# Designing a Minibinder for a Kitasatospora HAD Family Hydrolase

The binder covers a surface of helices and loops where leucines and phenylalanines lie among charged side chains. This surface belongs to our target, a HAD family hydrolase from Kitasatospora.

Target sequence: MTPAPAGAAFFDVDETLIAIQSMPRFLRHHFAASGRPSSAFADAVAELRALAARGVPRAEVSQAYYRHFAGSDVKEVAEQGRDWFASELVGDRLFLPGTLRAFREHADSGRPTVLVSGSLPPCLHPLAELLGATAVICAEPEEAEGRYTGGLVRAMIGPDKADAVLRFTRERGIRRADCHAYGDHGSDLPMLRAVGHPVVVGDDPTLRDAPDAAGWPRLPGVAAG

Starting minibinder, 81 residues: MSREERLRRVIRILRKAIILLMEKKVGAGELYRVFISYMTDPNKKPELTDEEKAVVRRGLDKVAERHGESERIRELRRALE

Predicted starting complex, target first:
Amino acid sequence: MTPAPAGAAFFDVDETLIAIQSMPRFLRHHFAASGRPSSAFADAVAELRALAARGVPRAEVSQAYYRHFAGSDVKEVAEQGRDWFASELVGDRLFLPGTLRAFREHADSGRPTVLVSGSLPPCLHPLAELLGATAVICAEPEEAEGRYTGGLVRAMIGPDKADAVLRFTRERGIRRADCHAYGDHGSDLPMLRAVGHPVVVGDDPTLRDAPDAAGWPRLPGVAAG
Amino acid sequence: MSREERLRRVIRILRKAIILLMEKKVGAGELYRVFISYMTDPNKKPELTDEEKAVVRRGLDKVAERHGESERIRELRRALE
């Protein structure tokens, strides 16, 4: 009888596993698929950036993002997500190779592999299907009668990510001390602190300069700038 | 082998190939479209066609050309036989 491998591996997605920010790229795709002009997308991004620059909490910026999907058919947006993801795979730069290799190695060892992200199901489900991820724990946009309302049930940011790790491990009898977590930004600190084997991806100062992170292993990430 | 087991085997081969291409910075869009056809079409025969095998082989050949033949590549070539 072969013993089960110890632990699970938790991955932030944007700028950790993939080299891009899925949410603004998918929003551009959504506007295009909806027949909206490119200026409408530029205006939406400027609005979101202005909110972030004013120091509006990230959950509130996330809420503003999801308002752009109000009224959209959930199944149609899921199809857009598959089309968008296929378009990102045409090039050779979607994945951060070091983090992708880590994901593959955990999966090959039989460990549960879990995506933990503030991004949305249409972006994340195609990725999880491709990678064979065990679970996706992500933002939960509000739905009613097959359509997005524009509301947000759960943001999956900061402490929410730590809670996700605690729940996943408790439900499966997994020791957090045996788990790995991968993140690129200070907002990932709660998740990274929740496991025995945190890994820092890239050089973002909000994580790099955190006192806890000084001794944590690192992988190459997206170049600053 | 059941239809479901054969389908899982095909999907696993395609997944491994796509992940290899992405690790080695070779684009995988064409191969991904093959992958998704197996994931979304309930009537898909759970066996790679010669044309689909050719898509996989072209991707593997690009990796081998840039990075050399490897055991991961050889294993995938054997899986396509």

Every structure and outcome here comes from comparing computed predictions, and none is measured. Each design edits the running best binder, initially the starting sequence.

## 1. Positions 19, 23 and 25

Problem: Do isoleucine 19 to serine, glutamate 23 to tryptophan and lysine 25 to glutamine lose or gain affinity?

Solution: They lose a great deal of predicted affinity. Ile19 originally rests against target Arg104 and Leu131, Glu23 forms a salt bridge with that arginine, and Lys25 meets target Pro97. The variant cannot be placed reliably, so lost packing and charge pairing are only plausible causes.

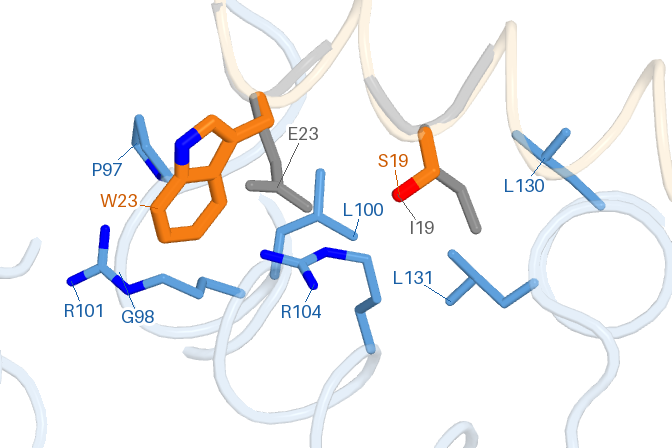
Isoleucine 19 to serine and glutamate 23 to tryptophan, overlaid on the earlier pose near target Arg104 and Leu131, with old side chains gray, new ones orange and target residues blue. Throughout, dashed lines are the polar contacts of just the one model drawn; the description keeps to bonds found in a majority of the models.

## 2. Positions 15, 23 and 29

Problem: Do arginine 15 to glutamate, glutamate 23 to arginine and glycine 29 to methionine weaken or strengthen the grip?

Solution: They sharply weaken the modelled grip, leaving no dependable pose. Arg15 normally hydrogen bonds to the backbone of target Glu129 and Leu130, and Gly29 bonds backbone to backbone with target Leu89. Reversed charges and added bulk could each be responsible.

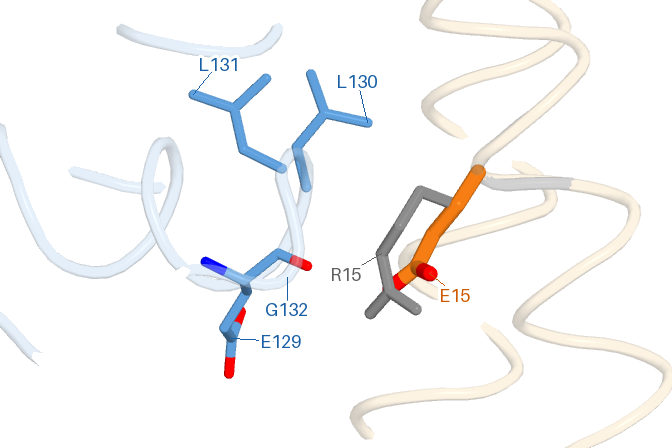
Arginine 15 to glutamate, overlaid on the earlier pose beside target Glu129 and Leu130.

## 3. Positions 16 and 22

Problem: Do lysine 16 to arginine and methionine 22 to alanine represent an improvement?

Solution: Yes, a large predicted improvement, and both carry forward. In the first helix, Ala22 retains methionine's contact with target Phe95 but gives up target Leu89, while Arg16 newly grazes target Asp108. A smaller residue at 22 may let the helix settle better, though neither edit is tested alone.

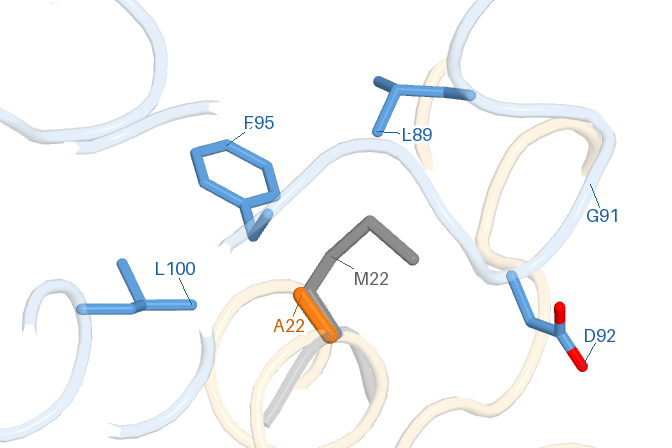
Methionine 22 to alanine, near target Leu89 and Phe95.

## 4. Positions 23, 29 and 39

Problem: Do glutamate 23 to aspartate, glycine 29 to tryptophan and methionine 39 to lysine reduce binding?

Solution: Yes, predicted binding falls steeply, and the placement becomes uncertain. Aspartate may be too short to reach target Arg104, and tryptophan may crowd the backbone bond to target Leu89. The methionine that lay against target Glu129 is also gone.

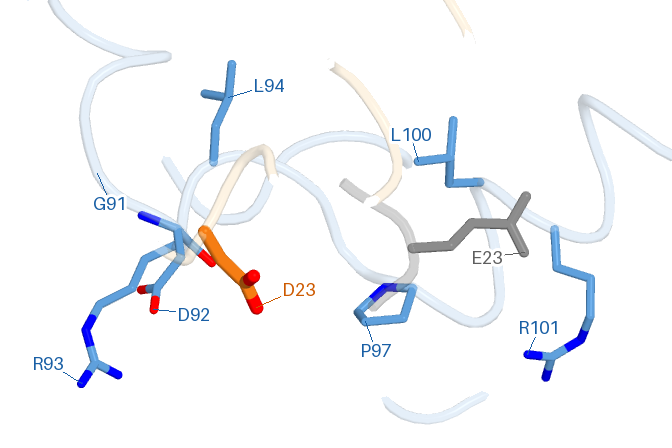
Glutamate 23 to aspartate, overlaid on the earlier pose near target Leu100 and Arg101.

## 5. Positions 23 and 25

Problem: Could glutamate 23 to aspartate and lysine 25 to valine weaken the interaction?

Solution: Yes, it is predicted to weaken greatly. Glu23 reaches target Leu100, Arg101 and Arg104, whereas Asp23 holds no lasting contact, suggesting that length matters alongside charge. Val25 leaves target Pro97 and only brushes target Asp92.

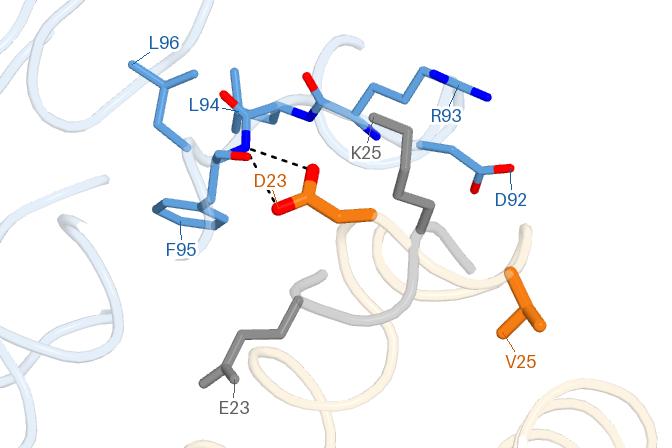
Glutamate 23 to aspartate and lysine 25 to valine near target Asp92, with the old binder overlaid on the new pose.

## 6. Positions 15 and 22

Problem: Would arginine 15 to isoleucine and alanine 22 to leucine be worth keeping?

Solution: No, computed binding declines severely, and no trustworthy pose emerges. Isoleucine's side chain cannot replace arginine's hydrogen bonds to the target backbone, and leucine may be too bulky beside target Phe95.

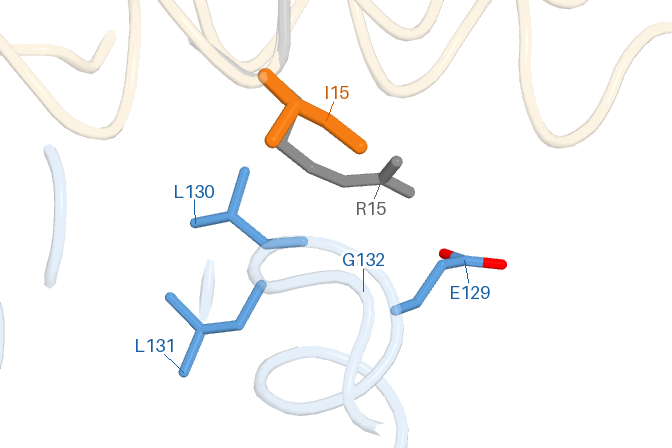
Arginine 15 to isoleucine, overlaid on the earlier pose beside target Glu129 through Gly132.

## 7. Positions 23, 29 and 33

Problem: With glutamate 23 to arginine, glycine 29 to glutamine and arginine 33 to lysine, is affinity lost or gained?

Solution: Much predicted affinity is lost, and the binder sits differently. Arg23 now skims target Asp83, Ala86 and Ser87, while Gln29 and Lys33 find no stable partners. Repulsion from target Arg104 or crowding at target Leu89 may drive the move.

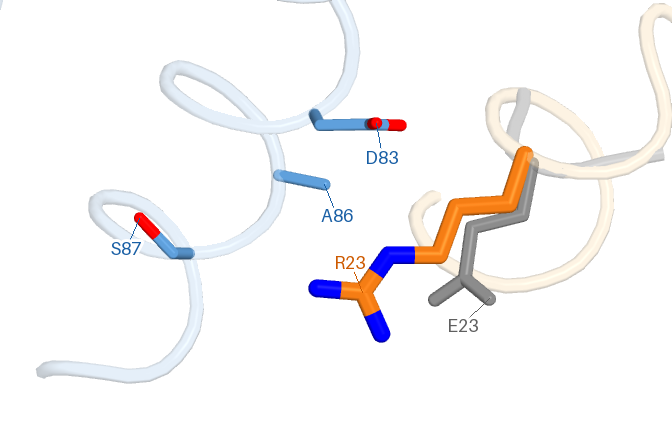
Glutamate 23 to arginine near target Asp83, Ala86 and Ser87, with the old binder overlaid on the new pose.

## 8. Positions 18 and 22

Problem: Do isoleucine 18 to methionine and alanine 22 to serine loosen or tighten the grip?

Solution: They loosen the modelled grip greatly. Both keep their partners, target Leu130 and Phe95 respectively, although binder Ile19 loses target Leu100. Serine's hydroxyl may suit this greasy patch poorly, but the contacts hardly explain so large a drop.

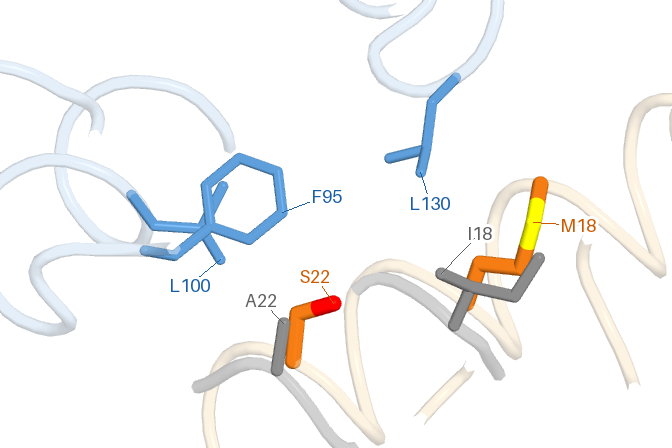
Isoleucine 18 to methionine and alanine 22 to serine, with target Phe95, Leu100 and Leu130.

## 9. Positions 19, 22 and 42

Problem: Do isoleucine 19 to tryptophan, alanine 22 to leucine and proline 42 to serine improve binding?

Solution: No, the prediction is a regression. Trp19 trades target Leu100 for Phe103, Leu22 picks up that leucine, and Ser42, in a loop, stays off the target. The contacts leave the cause open; extra bulk or a looser loop could contribute.

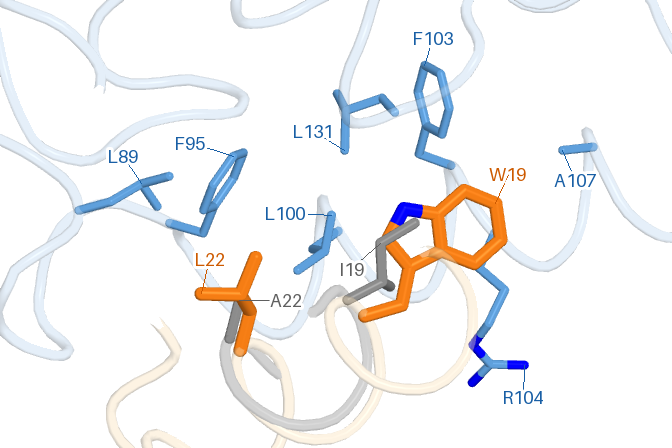
Isoleucine 19 to tryptophan and alanine 22 to leucine, among target Phe95, Leu100 and Phe103.

## 10. Positions 32 and 72

Problem: Do tyrosine 32 to glutamate and arginine 72 to tyrosine reduce binding?

Solution: Yes, expected binding drops sharply, with no reliable placement. Tyr32, in the second helix, covers target Phe85, Ala86, Leu89 and Leu130, a nonpolar patch that probably disfavors a carboxylate. Replacing Arg72, which leans on target Arg104, may also matter.

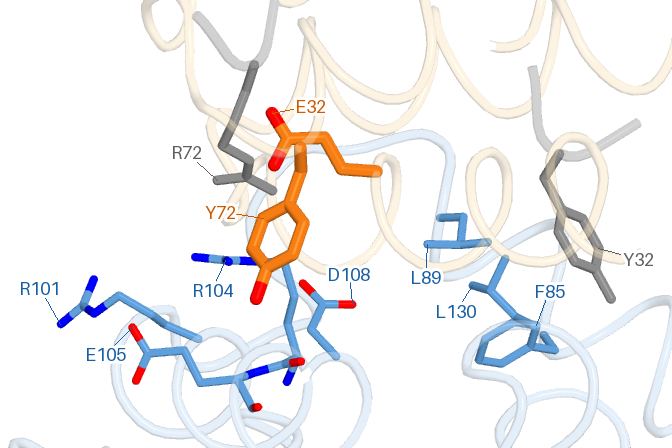
Tyrosine 32 to glutamate and arginine 72 to tyrosine, overlaid on the earlier pose near target Phe85, Leu89 and Arg104.

## 11. Positions 15, 33 and 72

Problem: Could arginine 15 to lysine, arginine 33 to tyrosine and arginine 72 to lysine weaken the interaction?

Solution: Yes, the predicted weakening is large. Lys15 loses the bonds to the target backbone, and Lys72 leaves target Arg104. New links from binder Tyr33 to target Asp83 and binder Arg66 to target Asp92 do not compensate. Arginine's branched, hydrogen-bonding tip may offer more than charge alone.

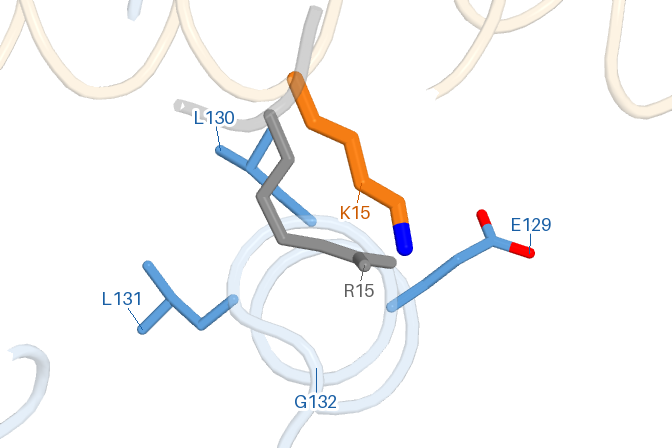
Arginine 15 to lysine, beside target Glu129 and Leu130.

## 12. Positions 25, 51 and 73

Problem: Would lysine 25 to isoleucine, glutamate 51 to alanine and isoleucine 73 to valine be worth keeping?

Solution: Yes, predicted binding improves, and this becomes the running best. Loop residue Ile25 keeps target Pro97 and adds target Asp92 and Arg93, although binder Ala28 loses its backbone bond to target Leu89. Broader loop packing is a plausible cause, but the other edits, neither in steady contact, could act indirectly.

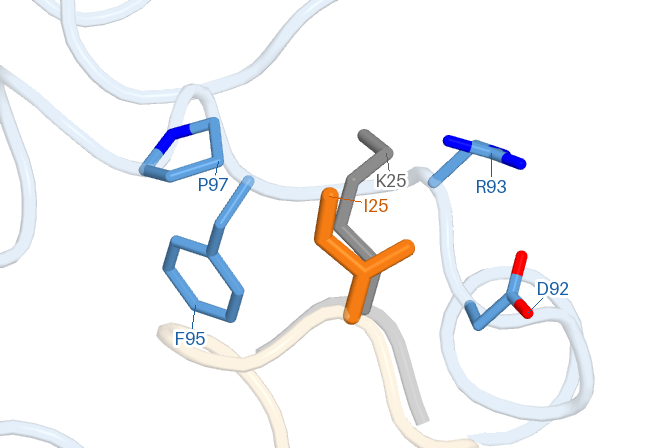
Lysine 25 to isoleucine, with target Asp92, Arg93 and Pro97.

## 13. Positions 32 and 72

Problem: Do tyrosine 32 to tryptophan and arginine 72 to methionine lose or gain affinity?

Solution: They lose much computed affinity. Trp32 keeps tyrosine's partners and adds target Pro126, Met72 still meets target Arg104, and binder Met39 loses target Glu129. The larger ring may displace the second helix, though these contacts explain little.

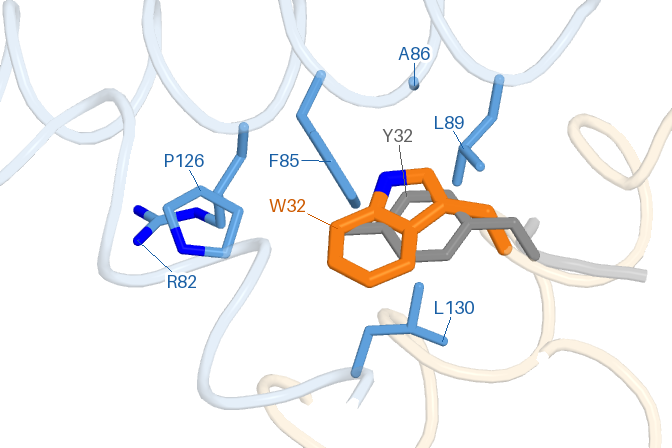
Tyrosine 32 to tryptophan, among target Phe85, Leu89, Pro126 and Leu130.

## 14. Positions 15, 25 and 35

Problem: Do arginine 15 to threonine, isoleucine 25 to aspartate and phenylalanine 35 to leucine weaken or strengthen the grip?

Solution: They severely weaken the predicted grip. Thr15 and Leu35 lose target Glu129 and scarcely reach target Leu130. These losses seem to outweigh Asp25's new salt bridge with target Arg93.

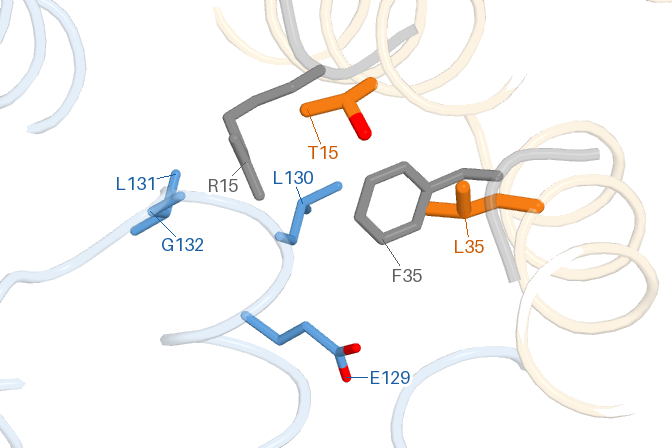
Arginine 15 to threonine and phenylalanine 35 to leucine, beside target Glu129 and Leu130.

## 15. Positions 28, 36 and 72

Problem: Are alanine 28 to glycine, isoleucine 36 to leucine and arginine 72 to alanine an improvement?

Solution: No, modelled binding regresses. Positions 28 and 36 keep their faint contacts, while Ala72 loses target Arg104. Packing between the two arginines may help despite their like charges, or glycine may loosen the loop.

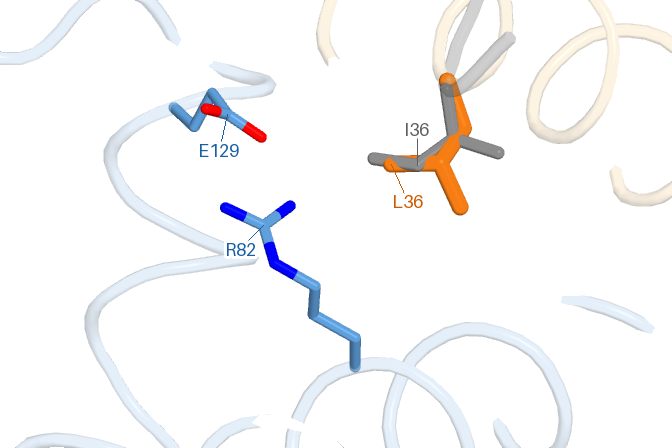
Isoleucine 36 to leucine, near target Arg82 and Glu129.

## 16. Positions 25 and 51

Problem: Do isoleucine 25 to arginine and alanine 51 to glutamate reduce binding?

Solution: No, predicted binding holds about level, and the running best stays. Arg25 lies against target Arg93 and Pro97, its long carbon stem perhaps substituting for isoleucine despite the neighboring positive charge. Position 51 remains out of contact.

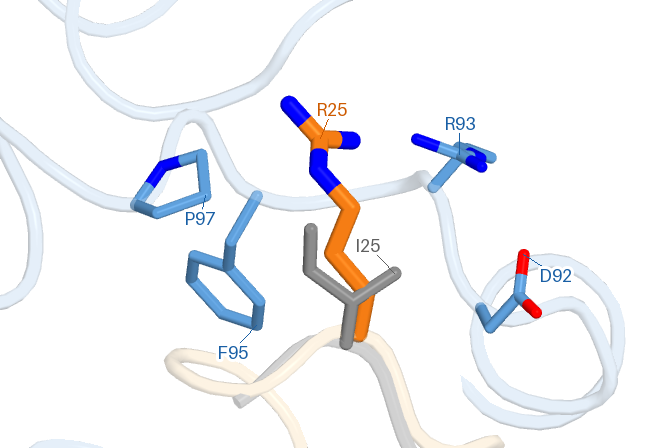
Isoleucine 25 to arginine, with target Arg93 and Pro97.

## What the target wants

Design 12 is the overall best, with a confidently modelled interface and far better predicted binding than the start. It carries Arg16, Ala22, Ile25, Ala51 and Val73.

Final sequence: MSREERLRRVIRILRRAIILLAEKIVGAGELYRVFISYMTDPNKKPELTDAEKAVVRRGLDKVAERHGESERVRELRRALE

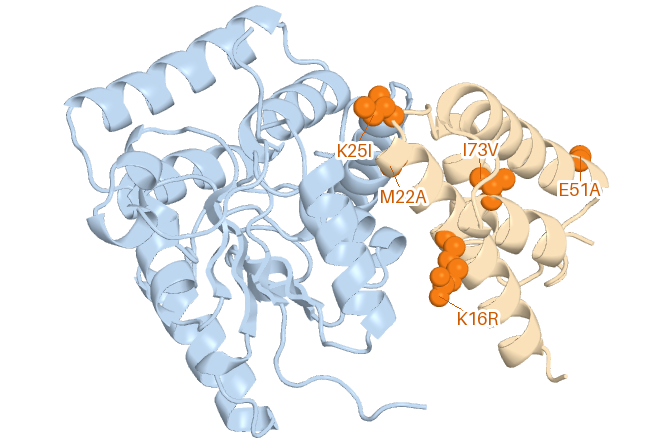
The final complex, with the target pale blue, the binder pale orange and side chains that differ from the start as orange spheres.

Because the edits come in groups, preferences at single positions remain inferences. On the binder's first helix, the predictions favor Arg15 to bond with the target backbone, hydrophobic Ile18 and Ile19 against the target's leucines, small nonpolar Ala22 beside target Phe95, and Glu23 to reach target Arg104. In the loop, either isoleucine or arginine at 25 can pack against target Arg93 and Pro97.

On the second helix, they favor Gly29 close to target Leu89, Tyr32 and Phe35 around target Leu130, and Met39 against target Glu129. Arg72, on the fourth helix, also appears worth retaining. They disfavor designs that replace Arg15, shorten or reverse the charge of Glu23, enlarge positions 22 or 29, or put a charge or a larger ring at 32.